The target is the gas vesicle protein GvpF from Eubacteriales: MSMTGKYIYCFIAENEKKIFCNSTLSSVTSAVYSIPYKGISAIVSDTNIYEYDPSRKNVRSHQQIVSRIMESYTIIPVAFGTVSNNKLETEKYIANNYDNLVKQLDYFKDKFEVGLRATWNDDFFNEDIENDDIKALKAIVSGKDENEVLIDKVQLGKFVEQATLRKKEEYIALIYEPLSKIAVESNTKDDLPIKTVFNANFLINKTDSDSFDNMVEKLCKPYDKKLNFSYTGPWPPYNFVNIKLKIESDNKKRK

The starting binder is a 117-residue nanobody: EVQLVESGGGLVQPGGSLRLSCVGSGRTLRINEMGWYRQAPGQEPEFLARIDHDDDTEYADSVKGRFTISRDLAKSTVYLQMDYLKPEDTAVYYCNAKLGLGTDQAWGQGTQVTVSS

Predicted complex (target, then binder):
């Protein structure tokens, strides 16, 4: 009945209360509207749910709203499932972080995020990482009793791991590094699956969109048999938000 | 500019199977999501299935368990495997690609699927 909580999608530069659309989260349809504090608004929906299940449907609904607002505004995206207790708490967060939010909005103006992920084609992985040390150890292990070559098998695994890392660094230098020089900002993810060469994010100016796309195509084409590329965007700049957007409820999170 | 071309439609008996293909050409960079819709005469288009850049899939209840969406990233191709087809599945099937943030998308011209004995 009383839905005093505020589910937060993003922040924008807006000083007026506006209604934008409807969203459906956890089968509850609510208006999407702004809560202004001076020149900045939080884009929210009313809720009595404070911990959202990160189902595909819920995450998609959140992302659709953020993307829709981004069509018309520079936004600071907020992570899925962020809920404040009420309007006052929401306004207080904006007030406490006002200068940082203004700086981030200015920084994100006329920019968007793109992603580039490179993975080995399974058929070419072994060939691509092969070297003389690996060949030699494979020959020692091949055709012998398992008990006779246990130490050699462990050493082979280490050589494969090292060769894989060196090859990843080579591709990062050949593909990622040139792109990072023309992006506004970029990063790569850590702790990737063994056959994921890199997973990179780039913040780019909208005016550079076509030239960036052309450079991606140029840099990736020599390797399109060995590697599979996933190039996506535009996205809200989630991976470049440098403000910790923690809005805590007094309730269950403190227990 | 992305151009989408569907293929694999045709006439099939009830209980049969078809595999639809949708090939993207032109500027196929930054396709964030692809999907399938269908439209019978005099009806609004019906969402069937979608697959995003992480290979997460979603299906309409009307086809869940019978239809499977998949893609081949290297070929810019998305597939719809349709099993246990019924006369009610008769429609023109359209491929769709989401290209931008909001409503920026491309559509194919469609391929006819007819399920009849």

The site combines a helical stretch of the target from Arg56 to Glu71, another helix bearing Asp213, strands bearing Arg117 and Tyr231, and the Gly233–Pro234–Trp235 loop. The nanobody faces it with its three binding loops, CDR1, CDR2 and CDR3. Residues are numbered sequentially along each chain, without an antibody numbering scheme.

All structures and outcomes here are predicted by computer, and none has been measured. Each step mutates the parent, the best design so far.

## Two methionines

What happens with methionine in place of both Asn32 and Gly100? Asn32 hydrogen-bonds to the backbone of the target's Gly233 and rests against Trp235, while Gly100 only grazes the target's Pro234.

The modelled interaction gets much weaker, and the parent stays. No reliable binding pose emerges. Either long side chain might crowd the target's loop.

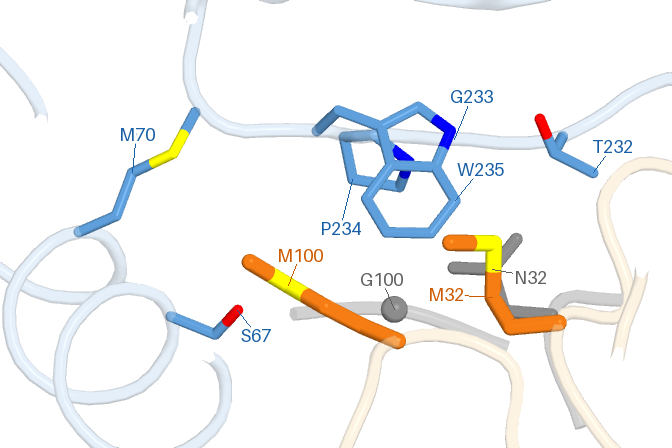
Methionines replace Asn32 and Gly100 near the target's Gly233, Pro234 and Trp235, with old side chains gray, new ones orange and target residues blue. Throughout, dashed lines are the polar contacts of just the one model drawn; the text counts only contacts that most of the models share.

## Positions 27 and 101

What about glycine in place of Arg27 and isoleucine in place of Leu101? The arginine forms a salt bridge with the target's Asp213, and the leucine lies against its Ser67, Met70, Pro234 and Trp235.

The variant is about level by the score, so the parent stays. Gly27 makes no lasting contact, and Ile101 trades the target's Trp235 for Glu71. The salt bridge may be dispensable because the binder's Arg30 also pairs with Asp213.

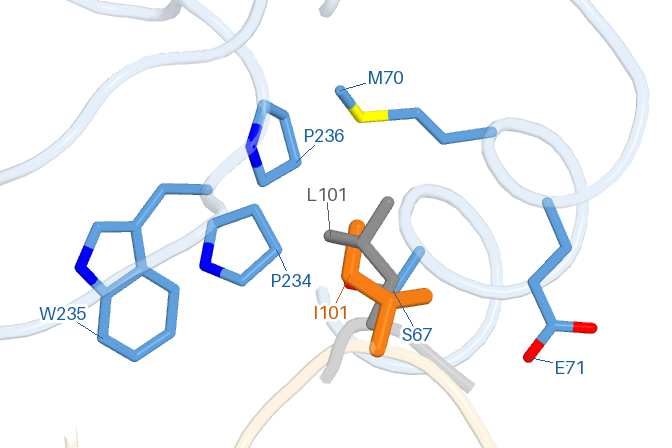
Isoleucine replaces Leu101 near the target's Ser67, Met70, Glu71, Pro234 and Trp235.

## Charges in CDR2

How does the binder fare with glutamate in place of both Arg50 and Asp56? Arg50 sits against the target's like-charged Arg60, and Asp56 against the target's Arg56.

The modelled interaction is essentially unchanged, and the parent is kept. Glu50 forms salt bridges with both target arginines, but Glu56 hardly touches the target and the binder's Arg27 loses its bridge. Gains and losses may cancel.

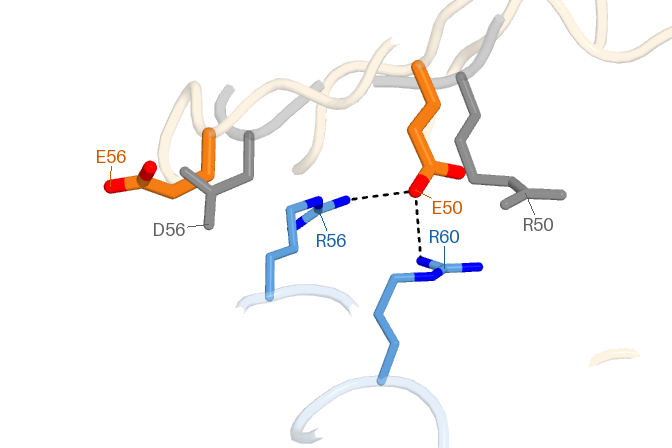
Glutamates replace Arg50 and Asp56 beside the target's Arg56 and Arg60.

## Leucine and valine

What follows from leucine in place of Asn32 and valine in place of His53? Asn32 bonds to the target's Gly233. His53 touches the target's Thr232 and Trp235, and its backbone hydrogen-bonds to Arg117.

This is expected to be a far weaker binder, and it is dropped. The model cannot place it confidently. Leucine lacks asparagine's hydrogen-bonding amide, though the branched valine could also be responsible.

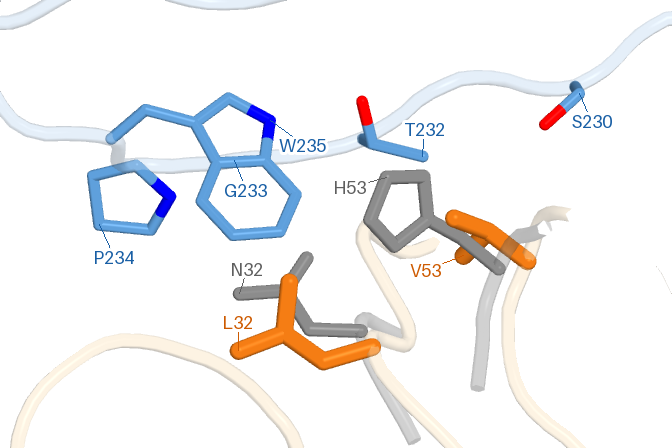
Leucine replaces Asn32 and valine replaces His53 near the target's Thr232, Gly233 and Trp235.

## Four aliphatic side chains

And isoleucine in place of Arg27, with leucine in place of Ile31, Asn32 and Gly102? Arg27 and Asn32 hold the target's Asp213 and Gly233, respectively. Ile31 brushes its Tyr231 and Thr232, and Gly102 its Glu71.

The result is far inferior by the score, leaving the parent in place. Again there is no dependable pose. Replacing Asn32 is the common thread in these collapses, although it never changes alone.

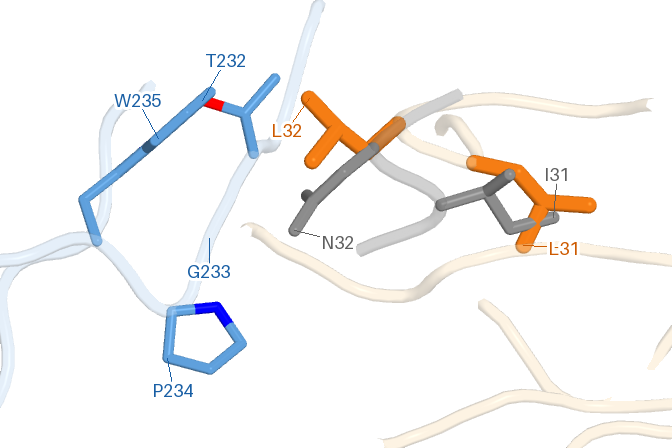
Leucines replace Ile31 and Asn32 beside the target's Thr232, Gly233, Pro234 and Trp235.

## Positions 53 and 56

What comes of serine in place of His53 and tyrosine in place of Asp56? The histidine contacts the target's Arg117, Thr232 and Trp235, and the aspartate its Arg56.

The modelled interaction gets stronger, and this design becomes the parent. Ser53 keeps the backbone bond to the target's Arg117. Tyr56 lies against the target's Arg56, which gains a salt bridge with the binder's Asp54, although the binder's Asn32 loses its hydrogen bond. An aromatic ring suits arginine's flat, charged end, but the smaller serine may contribute too.

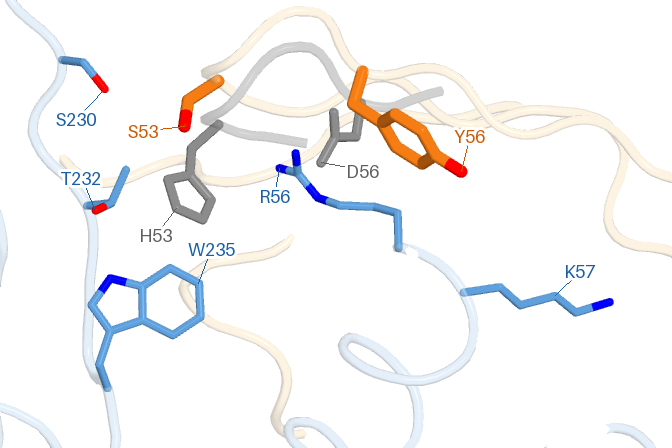
Serine replaces His53 and tyrosine replaces Asp56 near the target's Arg56, Thr232 and Trp235.

## The middle of CDR1

What does lysine in place of Arg30 do, together with methionine in place of Asn32? Arg30 pairs with the target's Asp213, hydrogen-bonds to Ser209, Tyr231 and Gly233, and touches Thr232. Asn32 now only rests on the target's Trp235.

A much weaker binder is expected, so the parent stands. No convincing pose is found. Lysine keeps the charge but probably cannot reproduce arginine's spread of hydrogen bonds, and Met32 is again a suspect.

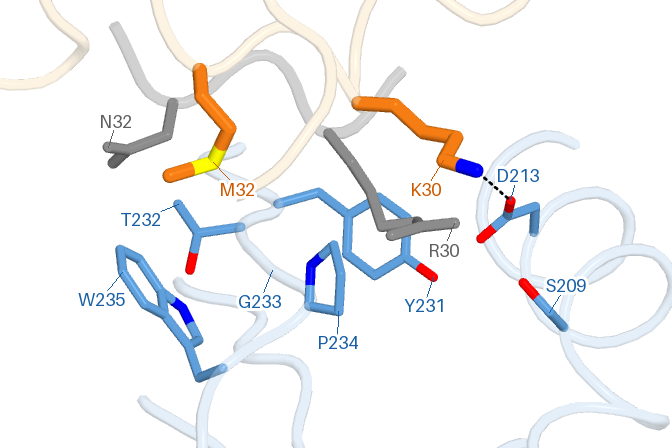
Lysine replaces Arg30 and methionine replaces Asn32 near the target's Asp213, Tyr231, Gly233 and Trp235.

## Mutations in CDR1 and CDR3

What if we take proline in place of Leu29 and Gly102, glutamine in place of Lys98, and tyrosine in place of Leu101? On the target, Leu29 touches Asp213 and Tyr231, Gly102 skims Ser67 and Glu71, and Lys98 sits near the like-charged Arg60. Leu101 now meets the target's Arg60, Gln63, Gln64 and Trp235.

The variant is superior by the score and takes over as parent. Pro29 still touches the target's Asp213, and Gln98 hydrogen-bonds to its Gln64. Tyr101 covers the target's Met70, Glu71 and Pro234, and Pro102 its Gln64, Ser67 and Arg68. The binder's Asn32 regains its bond. Less repulsion and a stiffer, better-fitting CDR3 could both help.

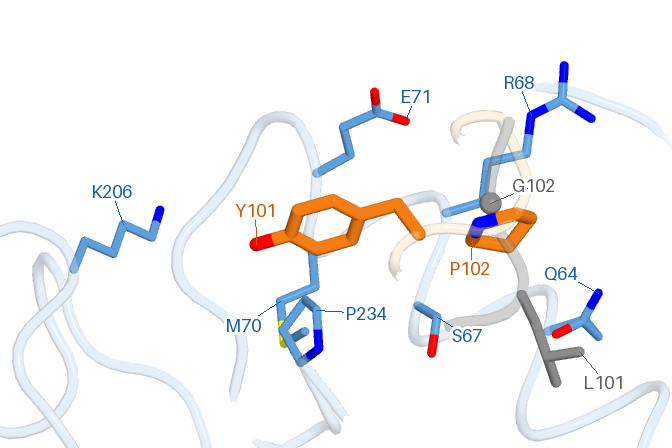
Tyrosine replaces Leu101 and proline replaces Gly102 near the target's Gln64, Ser67, Met70 and Pro234, with the old binder laid onto the new pose.

## Moving a tyrosine

How about aspartate in place of Tyr56 and tyrosine in place of Pro102? Tyr56 leans on the target's Arg56, and Pro102 on its Gln64, Ser67 and Arg68.

The modelled interaction weakens, and the parent remains. Asp56 scarcely reaches the target's arginine. Tyr102 gains a backbone bond to the target's Glu71 but leaves Ser67, and the binder's Gln98 loses its hydrogen bond. Both loops may fit less closely.

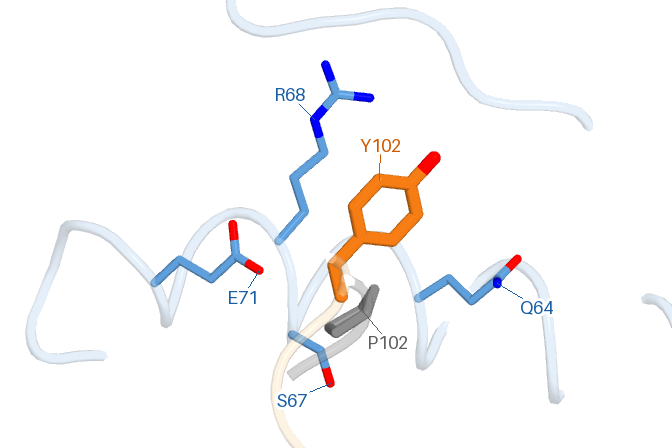
Tyrosine replaces Pro102 beside the target's Gln64, Ser67, Arg68 and Glu71.

## Positions 100 and 101

What is the effect of histidine in place of Gly100 and isoleucine in place of Tyr101? The glycine grazes the target's Gly233 and Pro234, while the tyrosine spans its Met70, Glu71 and Pro234.

By the score, this variant is greatly inferior, and it is set aside. His100 now occupies the target's Pro234, and Ile101 touches only Gln64. Since isoleucine is tolerated here earlier, added bulk at position 100 may be displacing the loop.

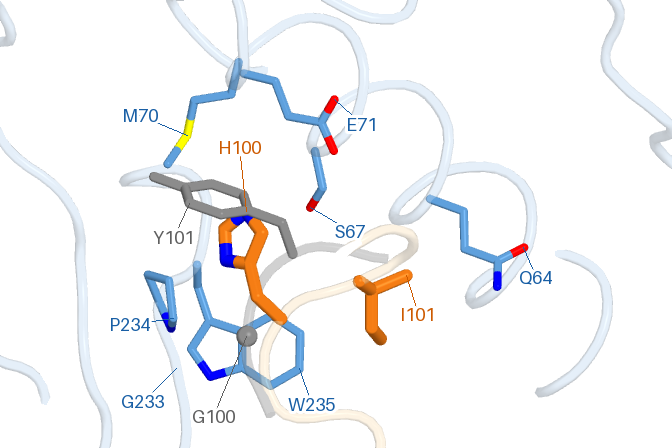
Histidine replaces Gly100 and isoleucine replaces Tyr101 near the target's Gln64, Met70 and Pro234.

## Two glycines

Where does glycine in place of both Tyr101 and Pro102 lead? Together these residues cover the target's helix between Gln64 and Glu71, along with Pro234.

The design is expected to be a weaker binder, so the parent continues. Both glycines make only glancing contact, and the binder's Gln98 lets go of the target's Gln64. Lost packing and greater flexibility are the likely costs.

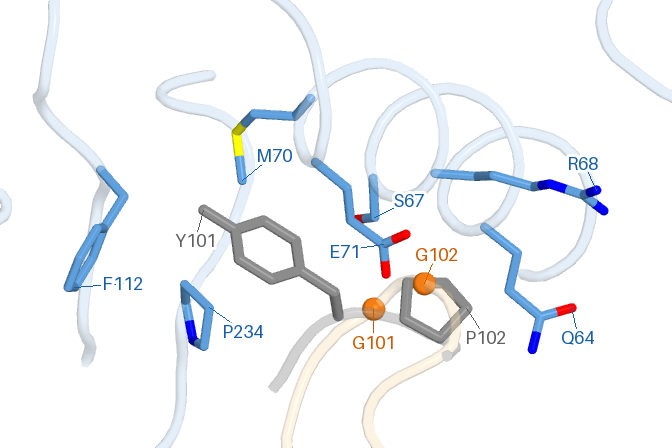
Glycines replace Tyr101 and Pro102 near the target's Ser67, Arg68, Met70 and Pro234.

## Beside the strands

What changes with valine in place of Ile31 and glycine in place of Ser53? Ile31 lightly touches the target's Tyr231 and Thr232, and Ser53's backbone bonds to its Arg117.

A stronger binder is expected, and it becomes the parent. Val31 forms a backbone-to-backbone hydrogen bond with the target's Tyr231, and Gly53's backbone bonds to both Arg117 and Ser230. The binder's Asp55 also pairs with that arginine. Smaller side chains probably let the backbone approach the strands.

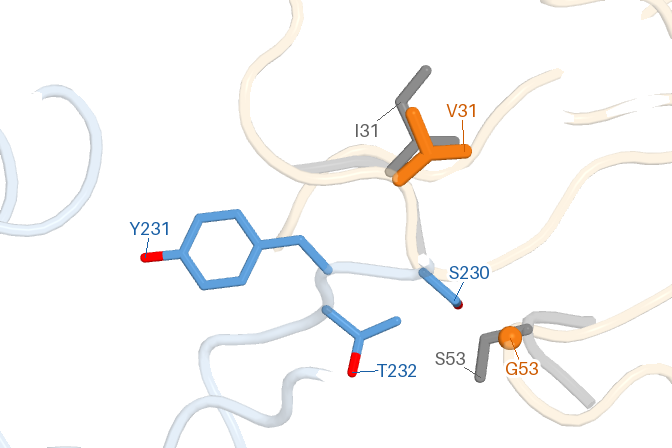
Valine replaces Ile31 and glycine replaces Ser53 beside the target's Ser230, Tyr231 and Thr232.

## Four polar substitutions

What of lysine in place of Arg27, serine in place of Arg30, histidine in place of Asn32 and threonine in place of Gly53? On the target, Arg27 now holds Asn214 and Glu217, Arg30 reaches from Asp213 to Gly233, Asn32 bonds to Gly233, and Gly53 to Arg117 and Ser230.

The modelled interaction becomes far weaker, and the parent is retained. No trustworthy pose remains. Serine is presumably too short to replace arginine, but the other mutations could contribute.

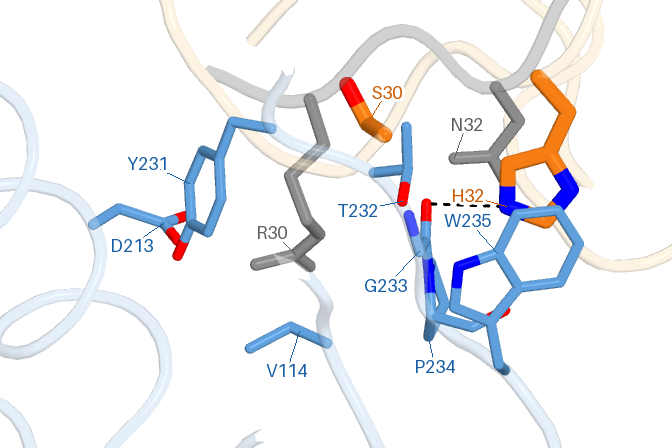
Serine replaces Arg30 and histidine replaces Asn32 near the target's Asp213, Tyr231, Gly233 and Trp235.

## Positions 56 and 98

What happens with aspartate in place of Tyr56 and asparagine in place of Gln98? The tyrosine rests on the target's Arg56, and the glutamine bonds to its Gln64.

The pair is inferior by the score and is not kept. Asp56 barely meets the arginine despite their opposite charges, and Asn98 has no stable partner. Both side chains seem too short.

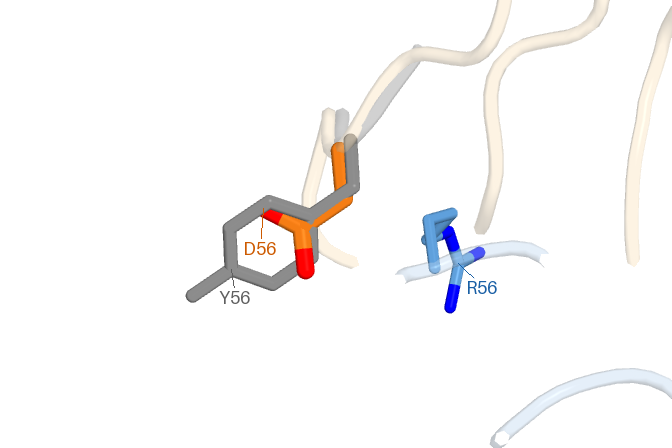
Aspartate replaces Tyr56 beside the target's Arg56.

## Across all three loops

How does the design respond to proline in place of Arg30, asparagine in place of Asp54, lysine in place of Tyr101 and glutamine in place of Thr103? Arg30 and Asp54 form salt bridges with the target's Asp213 and Arg117, respectively. Tyr101 covers its Met70, Glu71 and Pro234, and Thr103 hydrogen-bonds to Glu71.

It is expected to bind far more weakly, and the parent holds. The model settles on no clear pose. Removing the charges behind both bridges is a plausible cause, though no mutation is isolated.

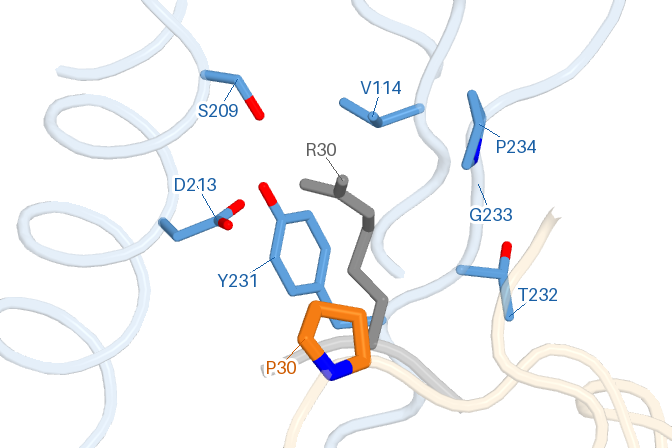
Proline replaces Arg30 near the target's Asp213, Tyr231 and Gly233, with the variant laid onto the parent's pose.

## Moving a proline

And isoleucine in place of Pro29, with proline in place of Tyr101? Pro29 touches the target's Asp213, and Tyr101 its Met70, Glu71 and Pro234.

The modelled interaction gets weaker, so the parent stays. Ile29 adds contacts with the target's Glu217 and Tyr231, while Pro101 loses Met70. The missing aromatic ring, or a looser CDR1, may outweigh those additions.

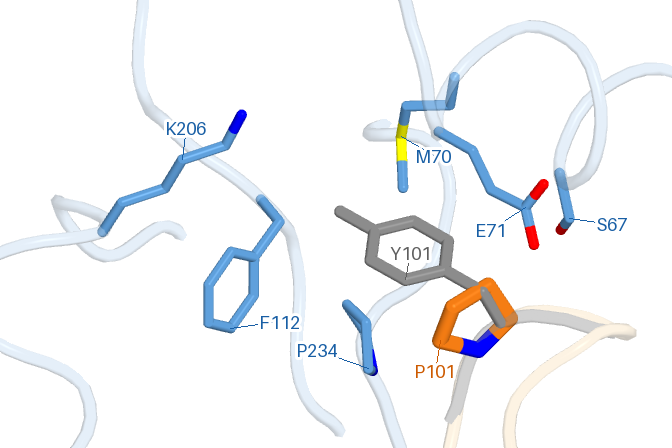
Proline replaces Tyr101 near the target's Met70, Glu71 and Pro234.

## What the predictions favor

The best design comes from the step introducing Val31 and Gly53, and also carries Pro29, Tyr56, Gln98, Tyr101 and Pro102. It has a confidently modelled interface and is expected to be a far stronger binder than the start.

Its sequence is: EVQLVESGGGLVQPGGSLRLSCVGSGRTPRVNEMGWYRQAPGQEPEFLARIDGDDYTEYADSVKGRFTISRDLAKSTVYLQMDYLKPEDTAVYYCNAQLGYPTDQAWGQGTQVTVSS

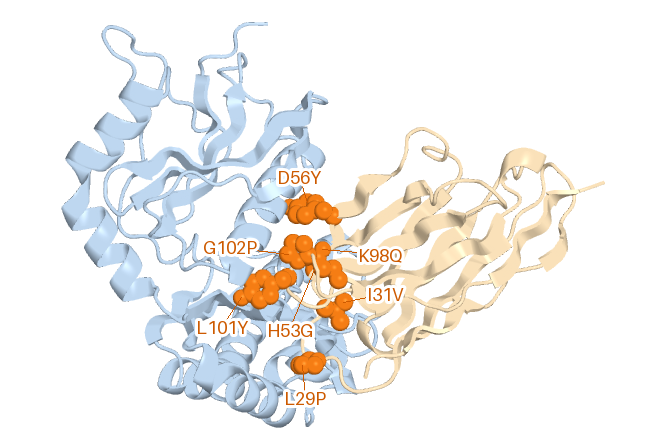
The final complex shows the target in pale blue, the binder in pale orange and side chains that differ from the start as orange spheres.

Because the mutations come in groups, each preference is an inference. In CDR1, the predictions favor Arg30 reaching the target's Asp213 and Gly233, with Asn32 against Gly233 and Trp235. Every variant replacing either loses its pose. Valine at binder position 31 and glycine at 53 suit backbone bonding to the target's strands.

In CDR2, they favor aspartates at 54 and 55 facing the target's Arg117, and an aromatic ring at 56 against its Arg56. In CDR3, they favor a neutral glutamine at 98, long enough to reach the target's Gln64, followed by Tyr101 and Pro102 covering the helix and Pro234.

The changes to avoid are replacing the binder's Arg30 or Asn32, adding bulk at Gly100, and shortening its side chains at 56, 98 or 101.